# A nanobody against the helices and loops of a bacterial regulator

The surface this nanobody covers is made of neighbouring helices, their adjoining loops and a little strand, mixing charged side chains with a nonpolar patch. It belongs to a transcriptional regulator from Gammaproteobacteria. All structures and effects on binding here are computed, not measured.

Target sequence: MDVQDHAALFKALSEPARLRIIHLLHRRGELCVCDLVEALELPQSAVSRHLAYLRHQRLVTARRAGTWMYYQLAPASPFAARLLDMIGGEADALPALCRDADRLASLAPRSCN

Starting nanobody: EVQLVESGGGLVQPGGSLRLSCAASGFEFLYYYMSWVRQAPGKGLEWVSYISFVGSQTNYADSVKGRFTISRDNSKNTLYLQMNSLRAEDTASYYCARGVARNGNGDVWGQGTLVTVSS

Modelled complex:
């Protein structure tokens, strides 16, 4: 765990769309790409690109269920774990994140087929 | 080897309290959400609660909200469930699970501890 690793984590978190994804994953625990697309109101290509970046930085992991990919928060260091928790636990005051959460809450629980 | 071992179950009267513990070993406890899931006799699995990595986010099934409190002690690799105001319908085997486990999708599970609420 060095300074370059910490800087890479902050760089990964410096994008509003990625913060919004992390917040939704924190609230639900695990989500498929289609639920994220609907809650965030972003193109699927953009959501997938951000998920790939987060996965490369070892902040999320994916599992396959049928034809769909599900993502969850998956820190690879104590620093990353604490940072993700801080973002998820204290983000409720931000209007954009609240709107995302409201849209997510309106969706029925489902797997994407 | 990755293990989760629950303890603290038993027989209790309605309105009583119990505290369940789950000792985790063989993995980096801090890196995982942890969950409690229960199974009443002859019924399917019912997710009860989950807790985030350092505990800043907790979530509960409506059936237990206000009565049960999930917590974790990362220095002891231990997950807890404080159950207050117990009711007969809380009778179940209680399982500790690694991950959110909300849809039965935890990847590591304990053997469970039986809680019986009966007069």
């Amino acid at each position: 765990m060095d300074v370059q690793d910490h800087a890479a984590l902050f760089k990964a978190l410096s994008e509003p769309a990625r913060l919004r994804i992390i917040h939704l994953l924190h609230r639900r625990g695990e989500l498929c790409v289609c639920d994220l697309v609907e809650a965030l109101e972003l193109p699927q290509s953009a959501v997938s690109r951000h998920l790939a970046y987060l996965r490369h930085q070892r902040l999320v992991t994916a599992r396959r269920a049928g034809t769909w990919m599900y993502y969850q928060l998956a820190p690879a260091s104590p620093f990353a774990a604490r940072l993700l928790d801080m973002i998820g636990g204290e983000a409720d005051a931000l209007p954009a994140l609240c709107r995302d959460a409201d849209r997510l809450a309106s969706l029925a629980p489902r797997s994407c087929n | 080897e990755v293990q989760l071992v629950e303890s603290g179950g038993g027989l209790v009267q309605p309105g009583g309290s119990l505290r369940l513990s789950c000792a985790a070993s063989g993995f980096e406890f801090l890196y995982y959400y942890m969950s409690w899931v229960r199974q009443a006799p002859g019924k399917g699995l019912e997710w009860v609660s989950y807790i985030s990595f350092v505990g800043s986010q907790t979530n509960y099934a409506d059936s237990v909200k206000g009565r049960f409190t999930i917590s974790r002690d990362n220095s002891k690799n231990t997950l807890y469930l404080q159950m207050n105001s117990l009711r007969a319908e809380d009778t179940a085997s209680y399982y500790c699970a690694r991950g959110v486990a909300r849809n039965g999708n935890g990847d590591v599970w304990g053997q469970g501890t039986l809680v019986t609420v009966s007069s």

Numbering is sequential along each chain, with no antibody scheme. Of the binder's three loops, CDR1 lies near target Pro78 and His26, CDR2 surrounds Asp85, and CDR3 reaches Gly29 and Glu30. Each mutant is made from and compared with the incumbent, the best design so far.

## CDR2 and its neighbours

Should changing the binder's serine 56 to threonine be avoided?

Prediction: Not necessarily; it is about neutral. Threonine retains a hydroxyl and repeats serine's hydrogen bonds and packing with target Asp85. The incumbent keeps serine.

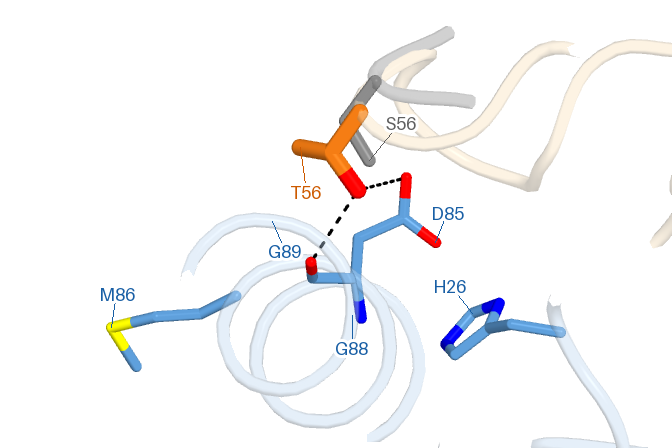
Serine 56 (gray) to threonine (orange), with target residues including His26 and Asp85 in blue. These views use one predicted model apiece and draw its polar contacts as dashes; some don't hold up in repeat predictions, and the text doesn't count them.

What do leucine 30 to glutamate, tyrosine 31 to phenylalanine and tyrosine 50 to tryptophan do together?

Prediction: They greatly impair modelled binding, and no reliable pose emerges. In the incumbent, Leu30 rests against target Pro78 and Ala81, Tyr31 covers Ala76 through Pro78, and Tyr50 hydrogen-bonds to the Arg27 backbone. A charge on nonpolar surface or added bulk could be responsible.

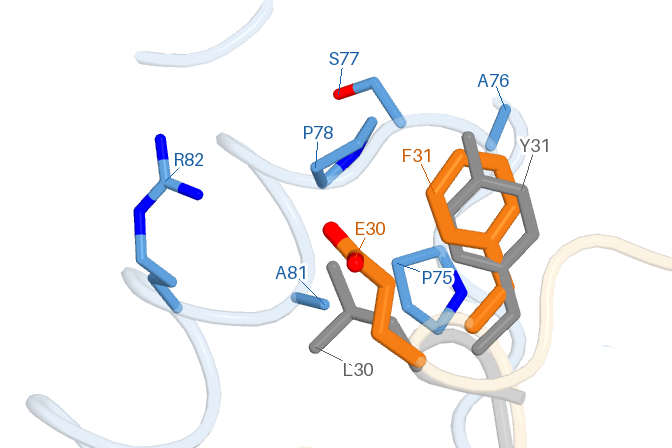
Tyrosine 31 to phenylalanine and leucine 30 to glutamate, near target Ser77, Pro78 and Ala81.

Does the serine 52 to asparagine mutant gain or lose affinity?

Prediction: It loses a great deal, and its placement becomes uncertain. Binder Ser52 hydrogen-bonds to target Asp85. Asparagine can also donate hydrogen bonds, so its larger size or different geometry is the likely problem.

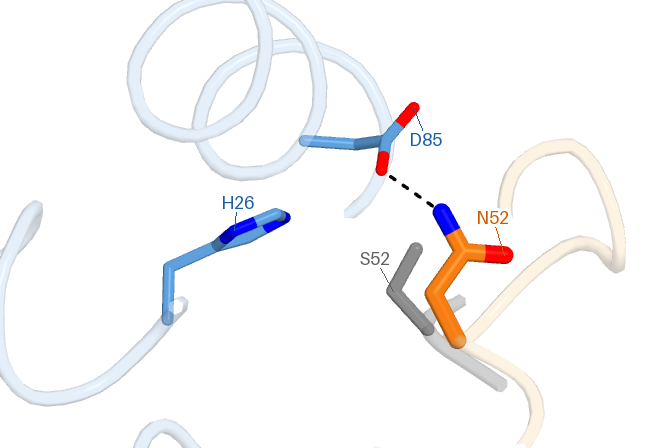
Serine 52 to asparagine, with target His26 and Asp85.

Would the glutamine 57 to arginine mutant bind more weakly than the incumbent, or more strongly?

Prediction: Much more strongly, most likely. Glutamine merely leans on target His26. Arginine hydrogen-bonds to His26 and the Gly88 backbone, lies against Arg27 and forms a salt bridge with Asp92. Its reach and charge apparently outweigh any repulsion from Arg27. This mutant becomes the incumbent.

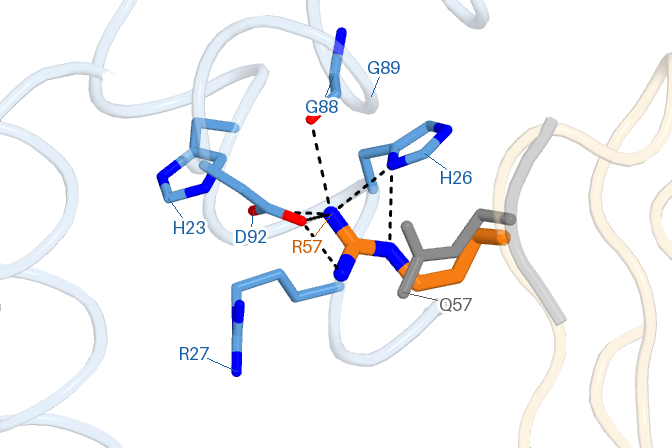
Glutamine 57 to arginine, with target His26, Arg27, Gly88 and Asp92.

Do arginine 57 to glutamate and valine 100 to asparagine give better affinity?

Prediction: No, far poorer affinity. The pose shifts, and binder Glu57 keeps only the packing against target His26, losing the hydrogen bonds and salt bridge. Binder Asn100 still meets Gly29 and adds a hydrogen bond to the His26 backbone. An acid near Asp92 is the likelier cause, though it is not tested alone.

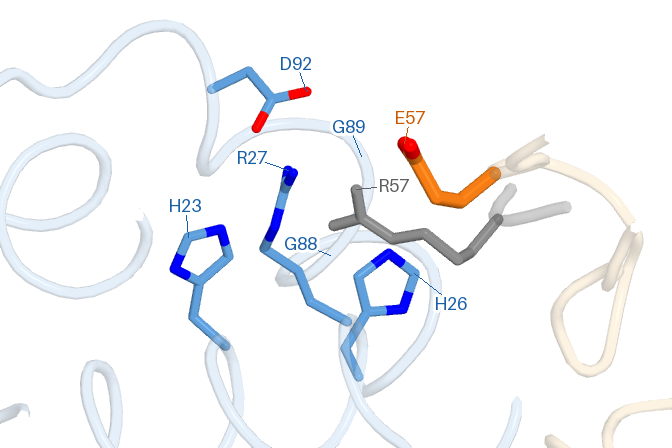
Arginine 57 to glutamate, with target His26, Arg27 and Asp92.

## Along the target helix that starts at Pro78

Do tyrosine 31 to asparagine and valine 54 to leucine reduce affinity?

Prediction: No, they raise it. Binder Asn31 touches only target Ser77, where tyrosine spanned Ala76 through Pro78. Leu54 keeps valine's Asp85 contacts and lies against Arg82. Binder Glu28 and Leu30 gain contact with Pro78 and Arg82 respectively, while Gly55 loses its backbone bond to Asp85. The pair may seat the loops better along the helix, and both replacements carry forward.

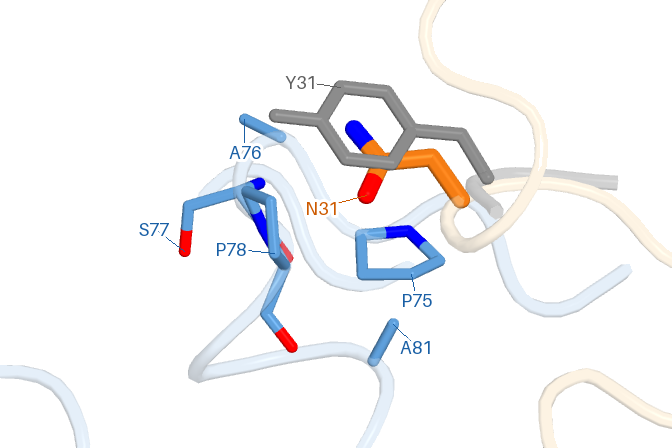
Tyrosine 31 to asparagine, beside target Ala76, Ser77 and Pro78.

Should leucine 54 to histidine with arginine 102 to leucine be avoided?

Prediction: Yes, expected binding drops sharply. Binder His54 keeps leucine's contacts with target Arg82 and Asp85, and Leu102 removes a like charge near Arg28 while scarcely reaching it. Those changes do not explain the drop, although binder Leu30, Tyr33 and Ser52 each lose some packing.

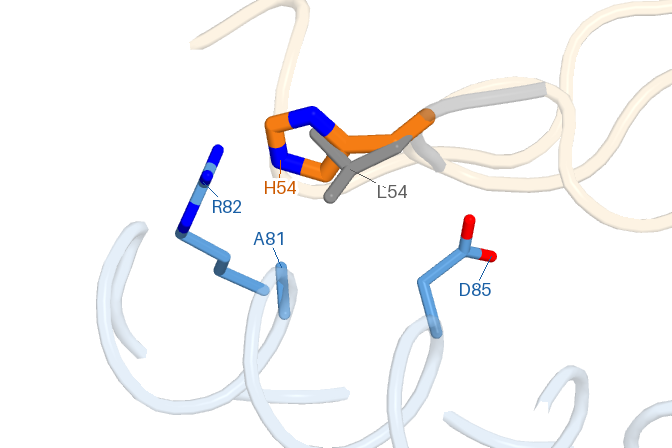
Leucine 54 to histidine, with target Ala81, Arg82 and Asp85.

What do leucine 30 to isoleucine and glycine 55 to arginine do to binding?

Prediction: They impair it. Binder Ile30 still meets target Pro78 and Arg82, and Arg55, like glycine, only grazes Asp85. Binder Tyr50 loses a hydrogen bond to the Gly29 backbone. The contacts explain little; perhaps the loop benefits from glycine's flexibility.

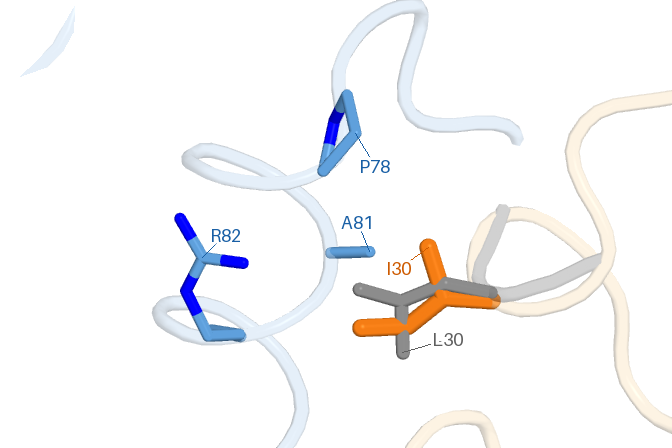
Leucine 30 to isoleucine, with target Pro78, Ala81 and Arg82.

## Around target His26 and Asp85

Is affinity gained or lost with tyrosine 33 to tryptophan and serine 52 to tyrosine?

Prediction: Much is lost, and the binder finds no dependable pose. In the incumbent, Tyr33 hydrogen-bonds to the target's His26 backbone and covers His26 and Gly29, while Ser52 touches His26 and bonds to Asp85. Larger rings probably crowd this space.

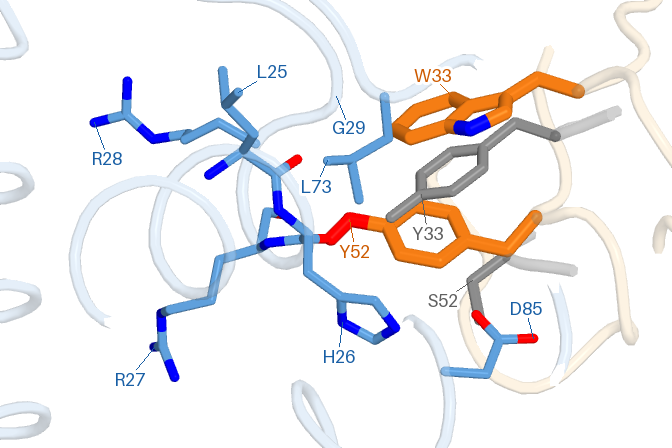
Tyrosine 33 to tryptophan and serine 52 to tyrosine, with target His26, Gly29 and Asp85.

Would glutamate 28 to tryptophan, tyrosine 33 to leucine and asparagine 59 to arginine make binding weaker or stronger?

Prediction: Far weaker, most likely. Binder Trp28 largely loses glutamate's contact with target Pro78. Leu33 gives up tyrosine's hold on His26 and hardly reaches Gly29. Arg59 hydrogen-bonds to the backbone of Arg27, a residue asparagine only brushed, but this apparently cannot offset the losses.

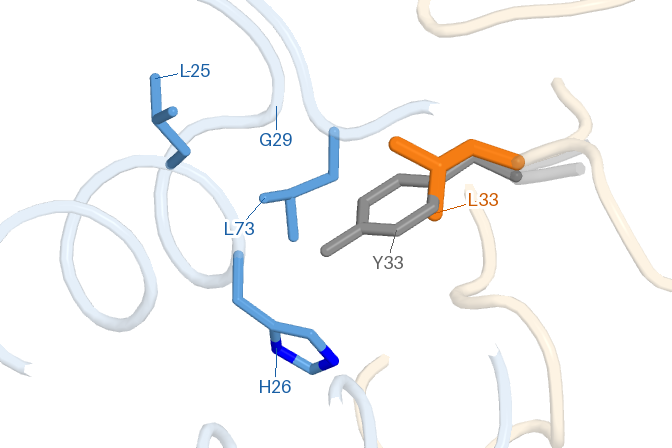
Tyrosine 33 to leucine, with target His26, Gly29 and Leu73.

Do leucine 54 to lysine and glycine 55 to aspartate improve on the incumbent's affinity?

Prediction: No, computed affinity is much poorer, with no trustworthy pose. Binder Leu54 lies against target Arg82 and Asp85, and Gly55 sits near Asp85. Lysine beside Arg82 and aspartate beside Asp85 would each bring like charges together, a plausible cause.

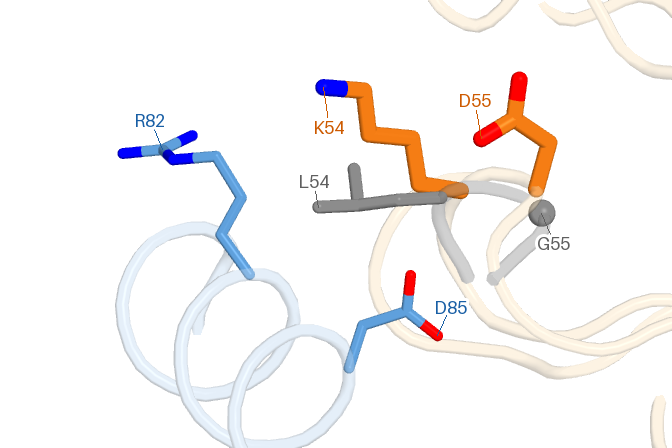
Leucine 54 to lysine and glycine 55 to aspartate, with target Arg82 and Asp85.

## Around the target loop at Gly29

Do valine 100 to proline and glycine 104 to leucine lower affinity?

Prediction: No, they increase it. Binder Pro100 keeps valine's contact with target Gly29 and adds Gln72, while position 104 makes no lasting contact before or after. Extra packing or a stiffer CDR3 could account for the gain. Both replacements join the incumbent.

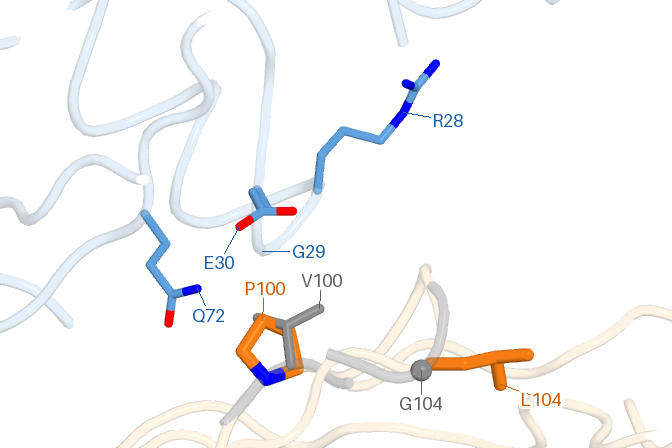
Valine 100 to proline and glycine 104 to leucine, with target Gly29, Glu30 and Gln72.

Should the combination of tyrosine 50 to phenylalanine, asparagine 59 to valine and arginine 102 to valine be avoided?

Prediction: No, it boosts modelled binding. Binder Phe50 gives up tyrosine's hydrogen bonds to the target backbone at Arg27 through Gly29, resting against Arg28 and Gly29. Val59 loses a bond to the Arg27 backbone, and Val102 removes a positive charge near Arg28. Less repulsion, and fewer polar groups to strip of water, may repay the lost bonds. All three are kept.

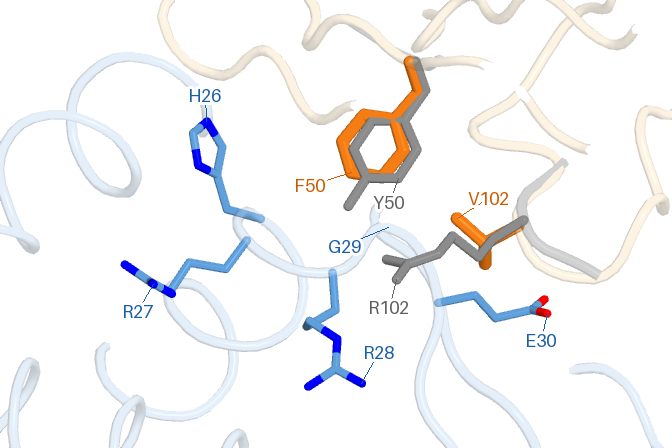
Tyrosine 50 to phenylalanine and arginine 102 to valine, with target Arg27, Arg28 and Gly29.

How do phenylalanine 50 to serine and leucine 54 to methionine affect binding?

Prediction: They weaken it. Binder Ser50 has no stable contact where the ring covered target Arg28 and Gly29, whereas Met54 preserves leucine's contacts with Arg82 and Asp85. The missing ring is the more probable cause, though the pair is tested only together.

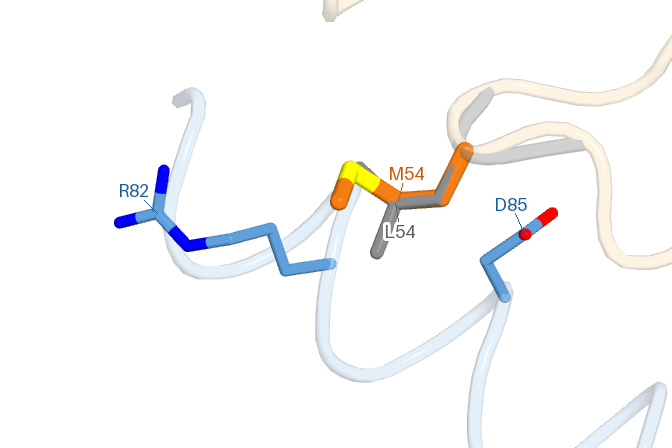
Leucine 54 to methionine, with target Arg82 and Asp85.

## The centre and rim of the interface

Does the phenylalanine 53 to glycine mutant gain or lose affinity?

Prediction: It loses heavily. Binder Phe53 nestles among target Leu73, Pro75, Ala81, Leu84 and Asp85, and its backbone hydrogen-bonds to Asp85. Glycine retains only a glancing contact with Asp85. The ring appears to be a hydrophobic anchor, and without it binder Tyr33 and Ser52 also lose packing.

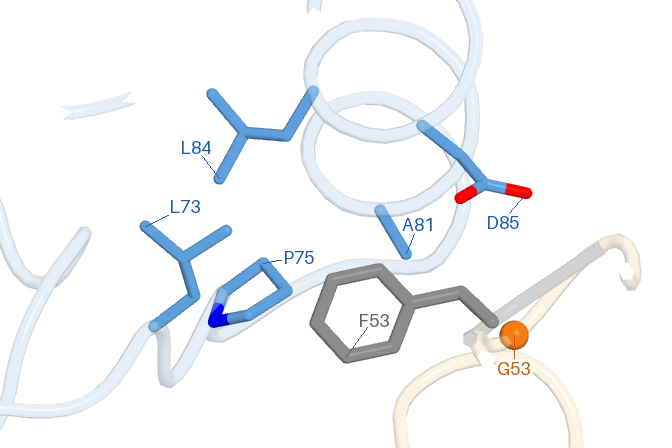
Phenylalanine 53 to glycine, with target Leu73, Pro75, Ala81 and Leu84.

Would the asparagine 103 to aspartate mutant bind more weakly or more strongly?

Prediction: Probably neither. The binder trades a hydrogen bond with target Glu30 for a salt bridge with Arg63, and the two seem of similar worth. The incumbent keeps asparagine.

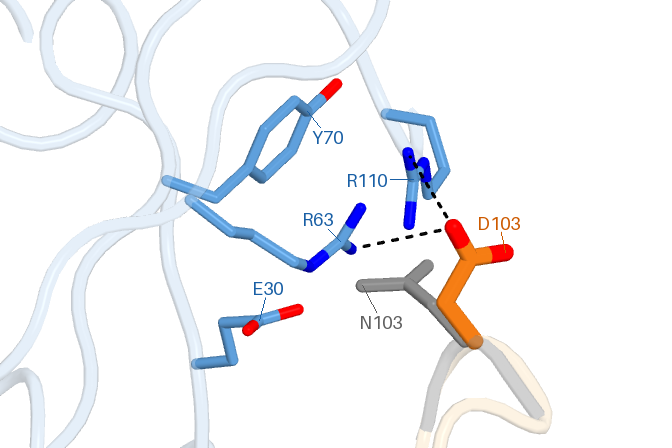
Asparagine 103 to aspartate, with target Glu30, Arg63 and Tyr70.

Do serine 56 to glutamine and arginine 57 to tyrosine give better affinity?

Prediction: No, poorer affinity. Binder Gln56 keeps its backbone bond to target Asp85 but loses serine's other hydrogen bonds to Asp85 and His26. Tyr57 spreads over His23, His26, Arg27 and Gly88 and still bonds to the Gly88 backbone, yet lacks arginine's His26 hydrogen bond and Asp92 salt bridge. Broader packing seems not to replace these polar links.

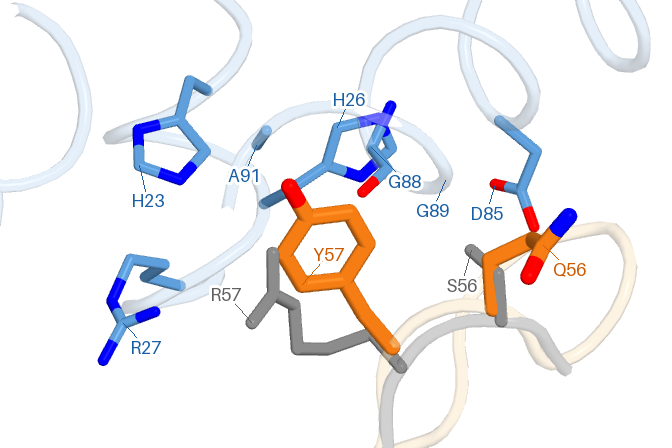
Arginine 57 to tyrosine and serine 56 to glutamine, with target His23, His26, Asp85 and Gly88.

Does tyrosine 33 to serine reduce affinity?

Prediction: Yes, it does. Binder Tyr33 covers target His26 and Gly29 and hydrogen-bonds to the His26 backbone, while serine makes no persistent contact. A hydroxyl apparently needs the ring to carry it that far. Tyrosine stays.

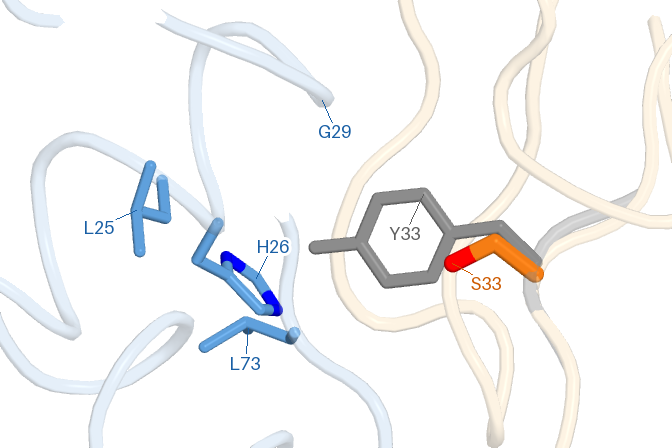
Tyrosine 33 to serine, with target Leu25, His26 and Gly29.

## The interface as a whole

The best design is the last incumbent, predicted to bind far better than the start and modelled with a confident interface. Its new residues are Asn31, Phe50, Leu54, Arg57, Val59, Pro100, Val102 and Leu104.

Final nanobody: EVQLVESGGGLVQPGGSLRLSCAASGFEFLNYYMSWVRQAPGKGLEWVSFISFLGSRTVYADSVKGRFTISRDNSKNTLYLQMNSLRAEDTASYYCARGPAVNLNGDVWGQGTLVTVSS

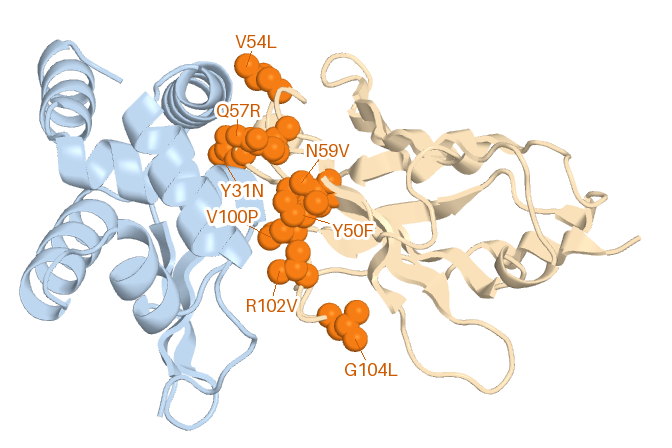
The final complex, with the target pale blue, the binder pale orange and side chains that differ from the start as orange spheres.

The predictions favor a binder anchored by CDR2: a large hydrophobic ring at 53 for the patch around target Leu73 and Leu84, small hydroxyl side chains at 52 and 56 for Asp85, and arginine at 57 to reach Asp92. Threonine is tolerated at 56. Tyrosine at binder position 33 supports this core through target His26 and Gly29.

On evidence from combined replacements only, they also favor binder leucine at 54 with asparagine at 31, phenylalanine at 50 with valines at 59 and 102, and proline at 100 with leucine at 104. They argue against enlarging binder Ser52 or removing the rings at 33 and 53 and, less certainly, against shrinking Phe50, placing acids at 55 or 57, or putting lysine or histidine at 54 beside target Arg82.